# A nanobody against the RelE toxin of Pseudidiomarina woesei

The nanobody covers a surface of RelE made of the N-terminal strand and a neighbouring helix, where hydrophobic side chains lie beside charged ones. The target is the toxin of the RelE/RelB toxin-antitoxin system of Pseudidiomarina woesei.

Target sequence: MTFVETSLFTRQMNECSTDDELRMLQIELIANPEKGAVIPGAGGLRKVRMGIGNSGKSGGARVINYFAQPEYIYLLFVYLKSKKINLSAKEKSILTTLVAQLKGDMK

Starting nanobody: EVQLVESGGGLVQAGDSLRLSCTASGRTLRTGWPAWFRQAPGKEREFVSVIYWSSGSPDYADSVRGRFSISADSAKNTVYLQMNSLKPEDTAVYYCAVLSAPYTDDTDTKVPKVHWGQGTQVTVSS

Predicted complex (target, then binder):
């Protein structure tokens, strides 16, 4: 299992969370790579909860990832639930385009 | 290259305790996030416990919280899993794993990898 943390994801992580919280999520994804909910119409993107401090997973952050079966998980986008409820249409479009490029590169 | 060696498994009775050890070589455990996983026959591998180096705080799967305790000895490059009040449901091969830290240089992309030990069998009879 290999994780790919994009530069955008790393920049967003620096604004909202710690390495320990991210690594706990990655450890959970090692056990269950399909954790979270599939985002409809987004080419296989998933939204998974990540706990922040004492807020727990339901109140913390949301991580947008793509499971490139069987060996890779791409970490693409992260936001605090307190600041954003869902991705905008523009954000979905950008991430969907990135996923299409990743699928093409893996071929 | 990280090499992980687990020890301390065995056959015990329900209610007993065991302590598992995981010793790393090739690089220190402090260059990654050490964790314990387990896999029962015919089941998928599941998370058991992790220790966070930056805070020193442990975390646990709900099924073992309050019974298992993770600790670390940086001088010995070893992480421990103390397993108390063992149940037959805890029967599994226990794996030490390390999610390796990415390099701290200014690359645009970080690619952490998982390293696994060989596993140690724990069997809890009723």
């Amino acid at each position: 299992m290999t994780f790919v943390e994009t530069s955008l994801f790393t920049r967003q992580m620096n604004e909202c969370s710690t390495d320990d919280e991210l690594r706990m999520l990655q450890i959970e994804l090692i056990a269950n790579p399909e954790k979270g909910a599939v985002i409809p119409g987004a080419g296989g993107l998933r939204k998974v909860r990540m706990g922040i401090g004492n807020s727990g997973k339901s109140g913390g952050a949301r991580v947008i990832n793509y499971f490139a079966q069987p060996e890779y998980i791409y970490l693409l986008f992260v936001y605090l639930k307190s600041k954003k409820i869902n991705l905008s249409a523009k954000e979905k479009s950008i991430l969907t385009t990135l996923v299409a490029q990743l699928k093409g590169d893996m071929k | 290259e990280v090499q992980l060696v687990e020890s301390g498994g065995g056959l015990v009775q329900a209610g007993d305790s065991l302590r598992l050890s995981c010793t790393a070589s090739g690089r220190t455990l402090r260059t990654g996030w050490p964790a314990w996983f387990r896999q029962a026959p015919g089941k998928e591998r599941e998370f058991v416990s992790v220790i966070y180096w930056s805070s020193g705080s442990p975390d646990y799967a709900d099924s073992v919280r309050g019974r298992f305790s993770i600790s670390a000895d940086s001088a010995k490059n070893t992480v421990y899993l103390q397993m108390n009040s063992l149940k037959p449901e805890d029967t599994a091969v226990y794996y030490c794993a390390v999610l390796s830290a990415p390099y701290t240089d200014d690359t645009d992309t970080k690619v952490p990898k998982v390293h696994w030990g060989q596993g140690t069998q724990v069997t809890v009879s009723s």

All structures are predicted, and each effect reflects a computed assessment of the interface rather than a measurement. Numbering runs sequentially along each chain, without an antibody numbering scheme.

At the start, the binder's CDR3 pairs with the target backbone at Met1, Phe3 and Glu5. Binder framework residues cover the target helix at Met24, Ile27, Ile30 and Ala31, while CDR1 meets target Arg23 and CDR2 reaches target Asp20. Every edit is to the binder, and each mutant is made from and compared with the best design so far.

## CDR2 at the start of the helix

What does S54D do in CDR2? It is predicted to be severely damaging. The binder's Ser54 hydrogen-bonds to target Asp20, whereas the mutant yields no reliable model of the complex. A likely reason is that aspartate replaces a hydrogen-bond donor with a negative charge facing another negative charge. Serine stays.

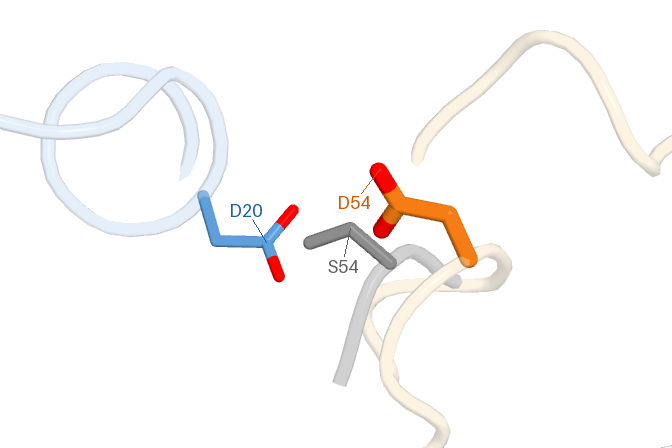
S54D near target Asp20, with the mutant overlaid on the earlier design's pose, the old side chain in gray, the new one in orange and the target in blue. The close-ups each come from a single predicted structure, whose polar contacts are dashed; the text follows the consensus of the predictions, so the two can differ.

How does Y52F fare in the same loop? The prediction is strongly advantageous, and this mutant becomes the best design so far. Both rings rest against target Asp20 and Met24, so the contacts alone do not explain the gain. Possibly the tyrosine hydroxyl is costly to bury there without a good partner.

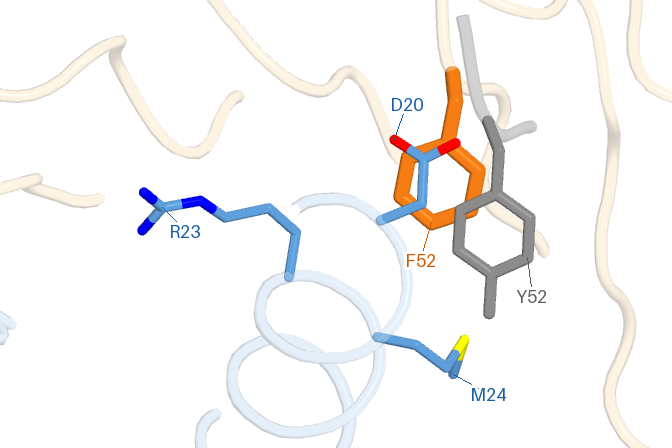
Y52F with target Asp20, Arg23 and Met24.

## CDR3 along the N-terminal strand

What happens with P112Y in CDR3? It is predicted to be advantageous and is carried forward alongside Phe52. Like proline, tyrosine forms a backbone hydrogen bond with target Phe3 and lies against Phe3 and Glu5. It also packs against target Arg23 and hydrogen-bonds to Glu5 and Arg23, while binder Val114 gains contact with Phe3. Bridging the target's strand and helix probably accounts for the benefit.

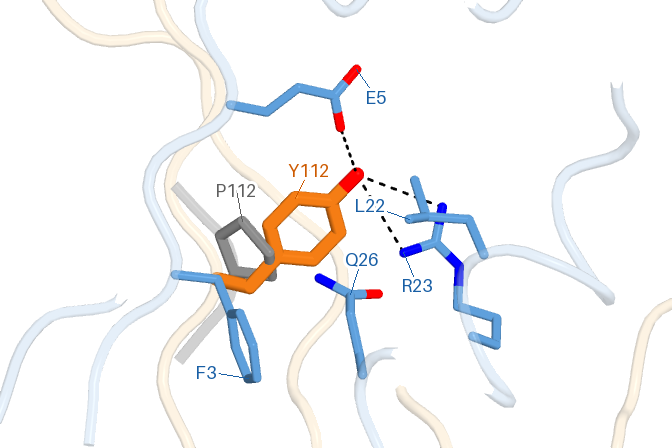
P112Y with target Phe3, Glu5, Leu22, Arg23 and Gln26.

Does K110R make a difference in CDR3? It is predicted to be tolerated, with no real gain, so lysine stays. Arginine keeps the backbone hydrogen bond and packing with target Glu5. Its positive charge comes close to that of target Arg23, at no evident net cost.

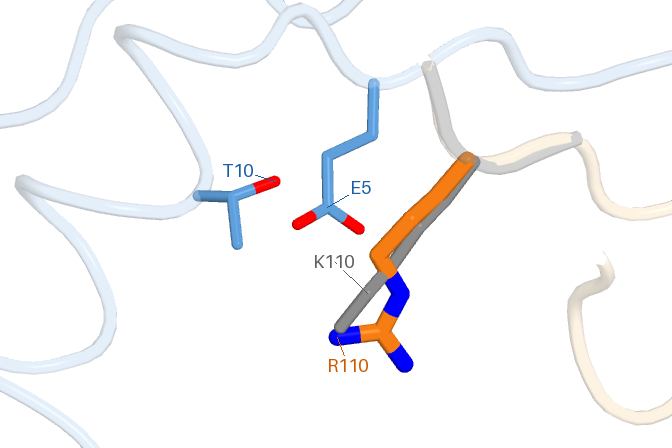
K110R with target Glu5 and Thr10.

And V114Y, further along the loop? This edit is predicted to be very damaging and is dropped. Tyrosine keeps valine's backbone hydrogen bond to target Met1 and touches the same Met1, Phe3 and Ile30. The contacts offer no explanation, though the large ring may fit poorly in a hydrophobic space that suits valine.

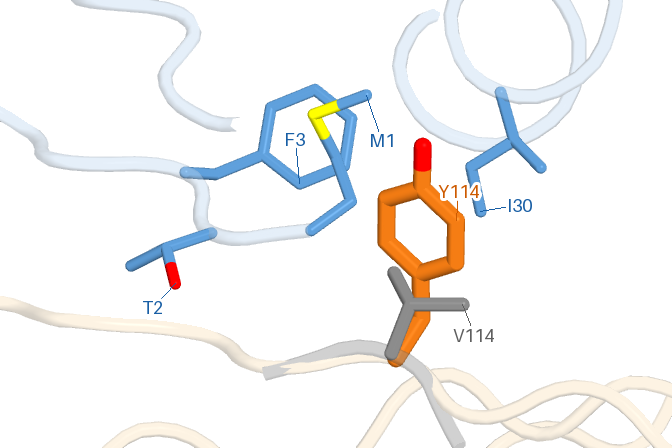
V114Y with target Met1, Thr2, Phe3 and Ile30.

## CDR2 beside target Asp20 and Met24

What is the effect of S55H? The prediction is neutral, and serine is retained. Histidine takes over the CDR2 serine's hydrogen bond to target Asp20, so the larger polar side chain appears to do much the same job.

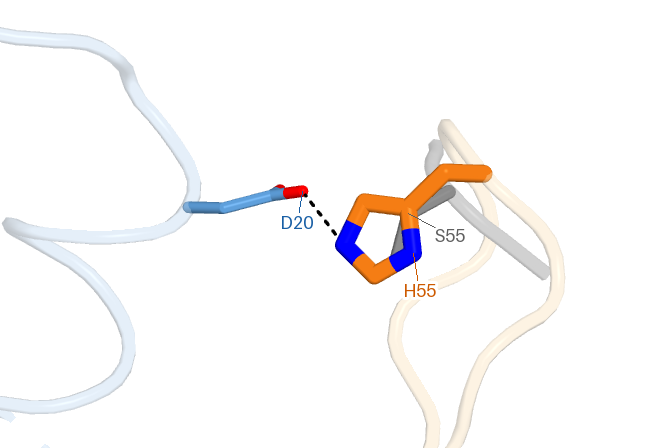
S55H with target Asp20.

How does D59W compare? It is predicted to be tolerated but is not adopted. Aspartate at this CDR2 position only grazes target Met24, whereas tryptophan lies against it. An aromatic ring is a reasonable partner for methionine, yet the added contact brings no clear benefit.

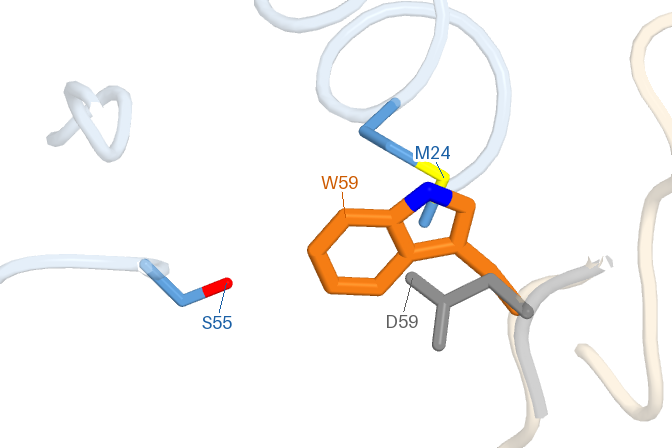
D59W with the target's Met24 and Ser55.

## The strand and its flanks

What follows from V114S in CDR3? The edit is predicted to be damaging, so valine remains. Serine keeps the backbone pairing with target Met1, adds a hydrogen bond to that residue's backbone and still touches Ile30, which binder Leu99 now also reaches. However, it no longer packs against target Met1 or Phe3. Together with the tyrosine result, this suggests a need for a compact hydrophobic side chain.

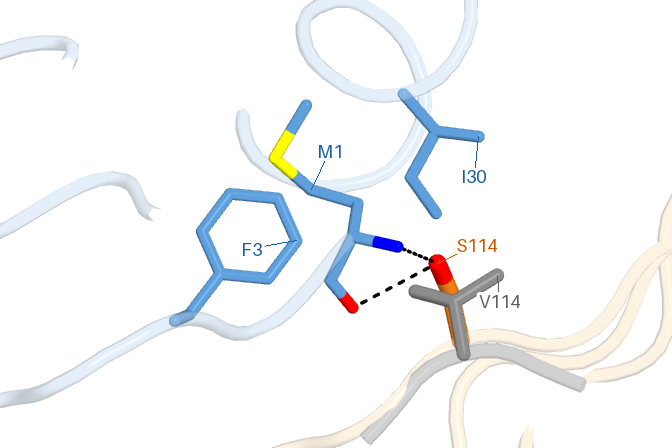
V114S with target Met1, Phe3 and Ile30.

Does D108S matter at the edge of the CDR3 contact? It is predicted to be tolerated, without improvement, and is left out. Aspartate and serine both only brush target Ser7. Elsewhere, binder Ser55 loses its hydrogen bond to target Asp20, with no apparent penalty.

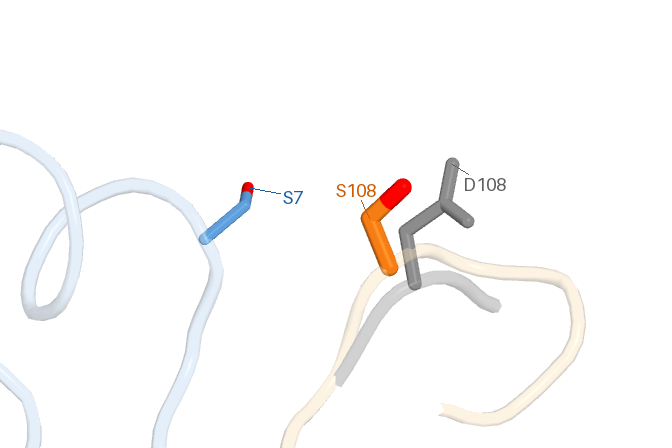
D108S with target Ser7.

What about S55N in CDR2? Essentially no change is predicted, and serine stays. Asparagine makes no persistent contact with the target, giving up the hydrogen bond to Asp20. Since histidine keeps that bond and fares about the same, it seems to contribute little.

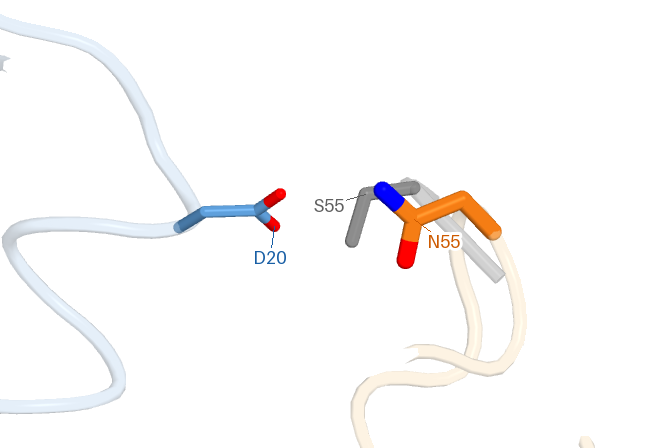
S55N with target Asp20.

How does Y112V turn out in CDR3? It is predicted to be damaging and is discarded. Valine retains only the backbone hydrogen bond to target Phe3, losing tyrosine's packing and its bonds to Glu5 and Arg23. Binder Leu99 shifts its contact from target Phe3 to Ile30, binder Phe37 loses target Ala31, and binder Phe52 loses the contact it has by now with target Arg23. Valine is probably too short and nonpolar to link strand and helix.

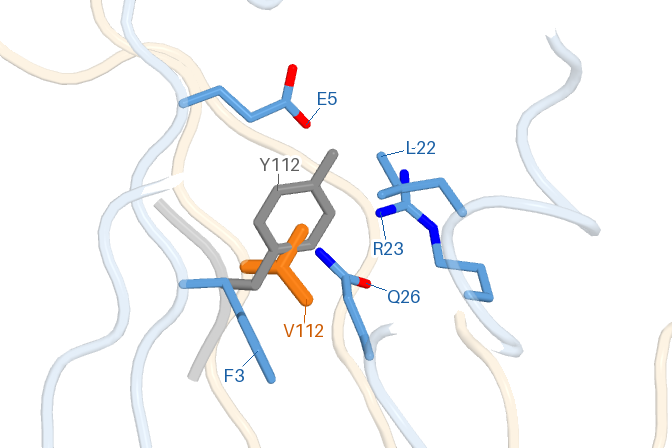
Y112V with target Phe3, Glu5, Leu22, Arg23 and Gln26.

What does D108N change? Very little, as it is predicted to be tolerated, and aspartate stays. Asparagine removes the charge while keeping a similar shape and the same glancing contact with target Ser7, suggesting that charge matters little here.

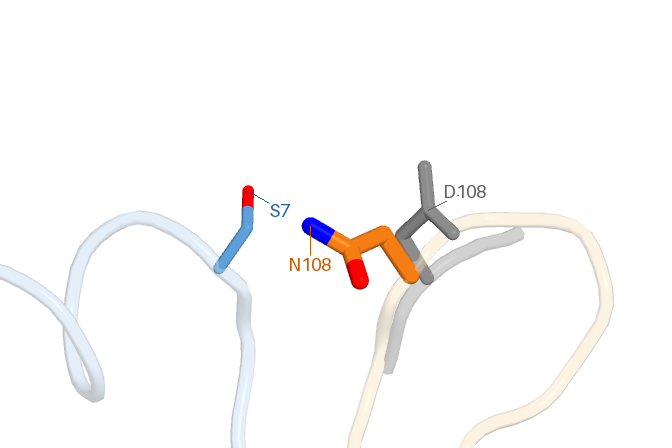
D108N with target Ser7.

What comes of Y112W? The prediction is damaging, and tyrosine is kept. Tryptophan preserves the backbone bond to target Phe3 and a hydrogen bond to Glu5, and it lies against Phe3, Arg23 and Gln26. It loses the packing with Glu5 and the hydrogen bond to Arg23, while binder Ser55 releases target Asp20. Aromatic bulk alone seems insufficient, perhaps because tyrosine's hydroxyl can both donate and accept hydrogen bonds, whereas the indole NH only donates.

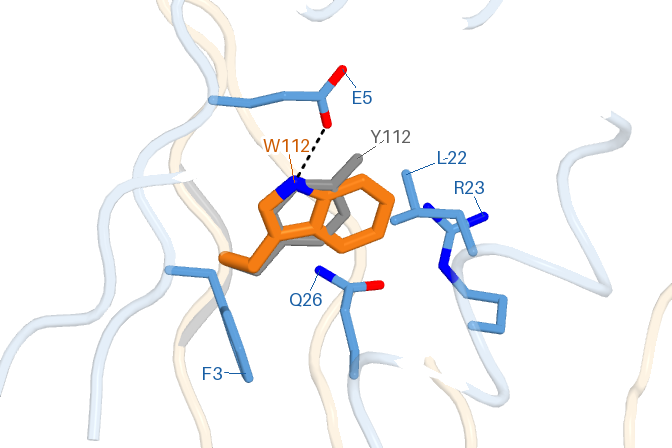
Y112W with target Phe3, Glu5, Leu22, Arg23 and Gln26.

## The helix face and the nearby strand

How does V50I fare in CDR2? It is predicted to be tolerated and is not carried forward. Both side chains make hydrophobic contact with target Ile27, so there appears to be room for the extra carbon. Binder Val114 loses contact with target Phe3, without a clear overall effect.

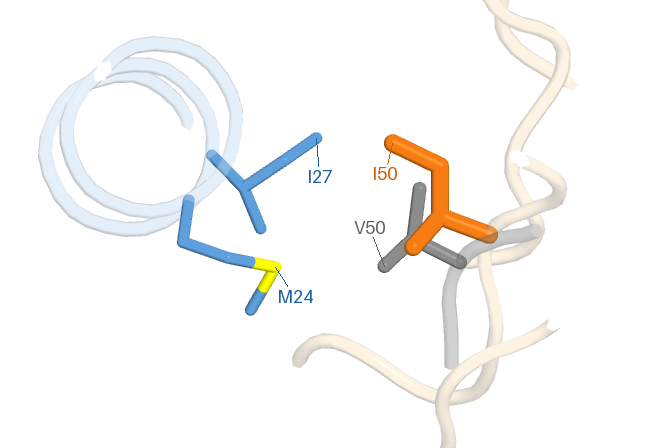
V50I with target Met24 and Ile27.

What does W33V do in CDR1? A neutral outcome is predicted, and tryptophan stays. The much smaller valine still rests against target Arg23, suggesting that this contact does not require a large ring. Binder Ser55 again loses its bond to target Asp20.

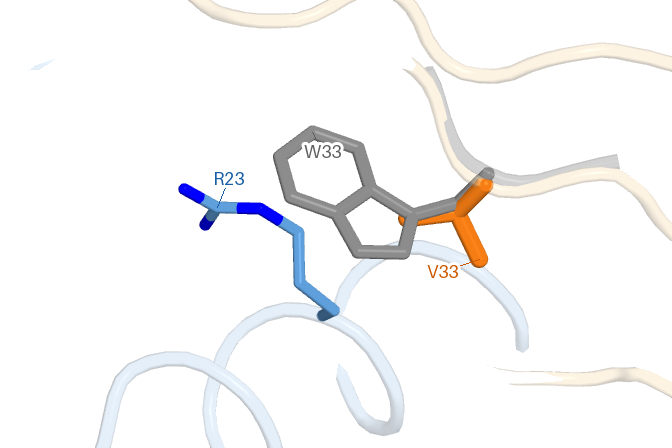
W33V with target Arg23.

What is the result of Y112I in CDR3? It is predicted to be damaging and is set aside. Isoleucine keeps the backbone bond to target Phe3 and touches Arg23, but loses the packing with Phe3 and Glu5 and cannot form side-chain hydrogen bonds. Binder Leu99 trades target Phe3 for Ile27 and Ile30, while binder Phe37 and Phe52 lose target Ala31 and Arg23, respectively. As with valine, a purely hydrophobic side chain seems unable to replace tyrosine's polar bridge.

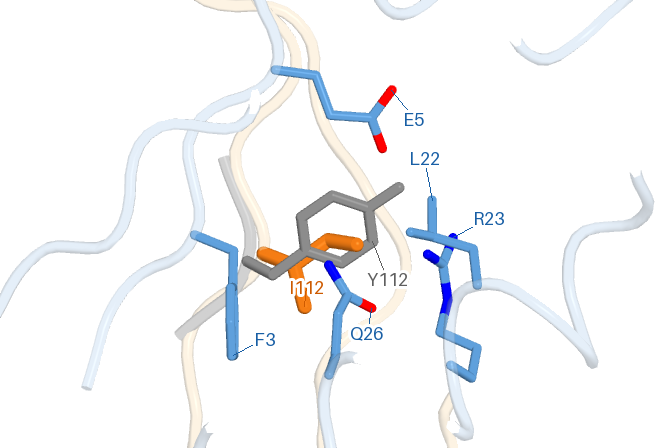
Y112I with target Phe3, Glu5, Leu22, Arg23 and Gln26.

And D108Y in CDR3? It is predicted to be tolerated, with no advantage, so aspartate remains. Even this large ring only skims target Ser7. Binder framework residue Arg45 gains a hydrogen bond to the backbone of target Ile30, and binder Ser55 loses its bond to target Asp20.

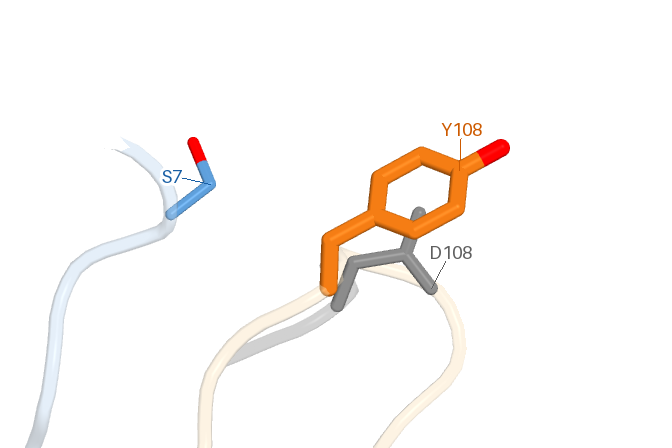
D108Y with target Ser7.

## The whole interface

The best design overall carries Y52F/P112Y. It is predicted to be far better than the starting nanobody, although confidence in its modelled interface is moderate.

Final nanobody: EVQLVESGGGLVQAGDSLRLSCTASGRTLRTGWPAWFRQAPGKEREFVSVIFWSSGSPDYADSVRGRFSISADSAKNTVYLQMNSLKPEDTAVYYCAVLSAPYTDDTDTKVYKVHWGQGTQVTVSS

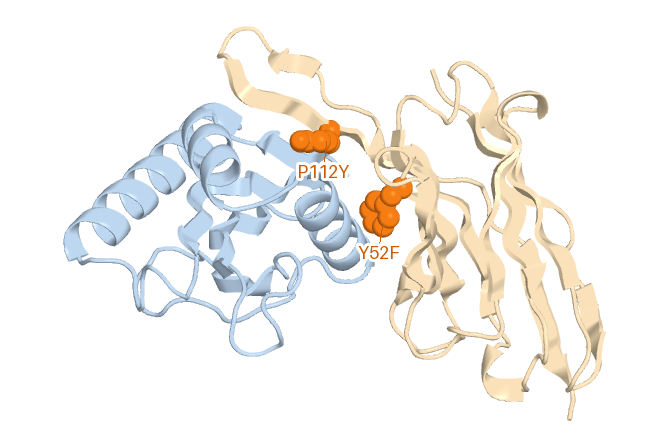
The final complex, with the target in pale blue, the binder in pale orange and the side chains that differ from the start as orange spheres.

What does this target want from a binder? Along its strand, the predictions favor backbone pairing through binder positions 110, 112 and 114. Position 112 does best with tyrosine, which packs against target Phe3 and hydrogen-bonds to Glu5 and Arg23, something proline, valine, isoleucine and tryptophan do not fully match. Position 114 favors compact, hydrophobic valine against target Met1, Phe3 and Ile30, with bulky tyrosine and polar serine best avoided.

Along the helix, the predictions favor phenylalanine over tyrosine at binder position 52, and serine over negatively charged aspartate at position 54, facing target Asp20. Binder Phe37, Phe47, Leu99 and Trp116 supply hydrophobic packing in the model, though their importance is untested. Binder positions 33, 50, 55, 59 and 108, and the side chain at 110, accept the substitutions tried with no clear predicted gain.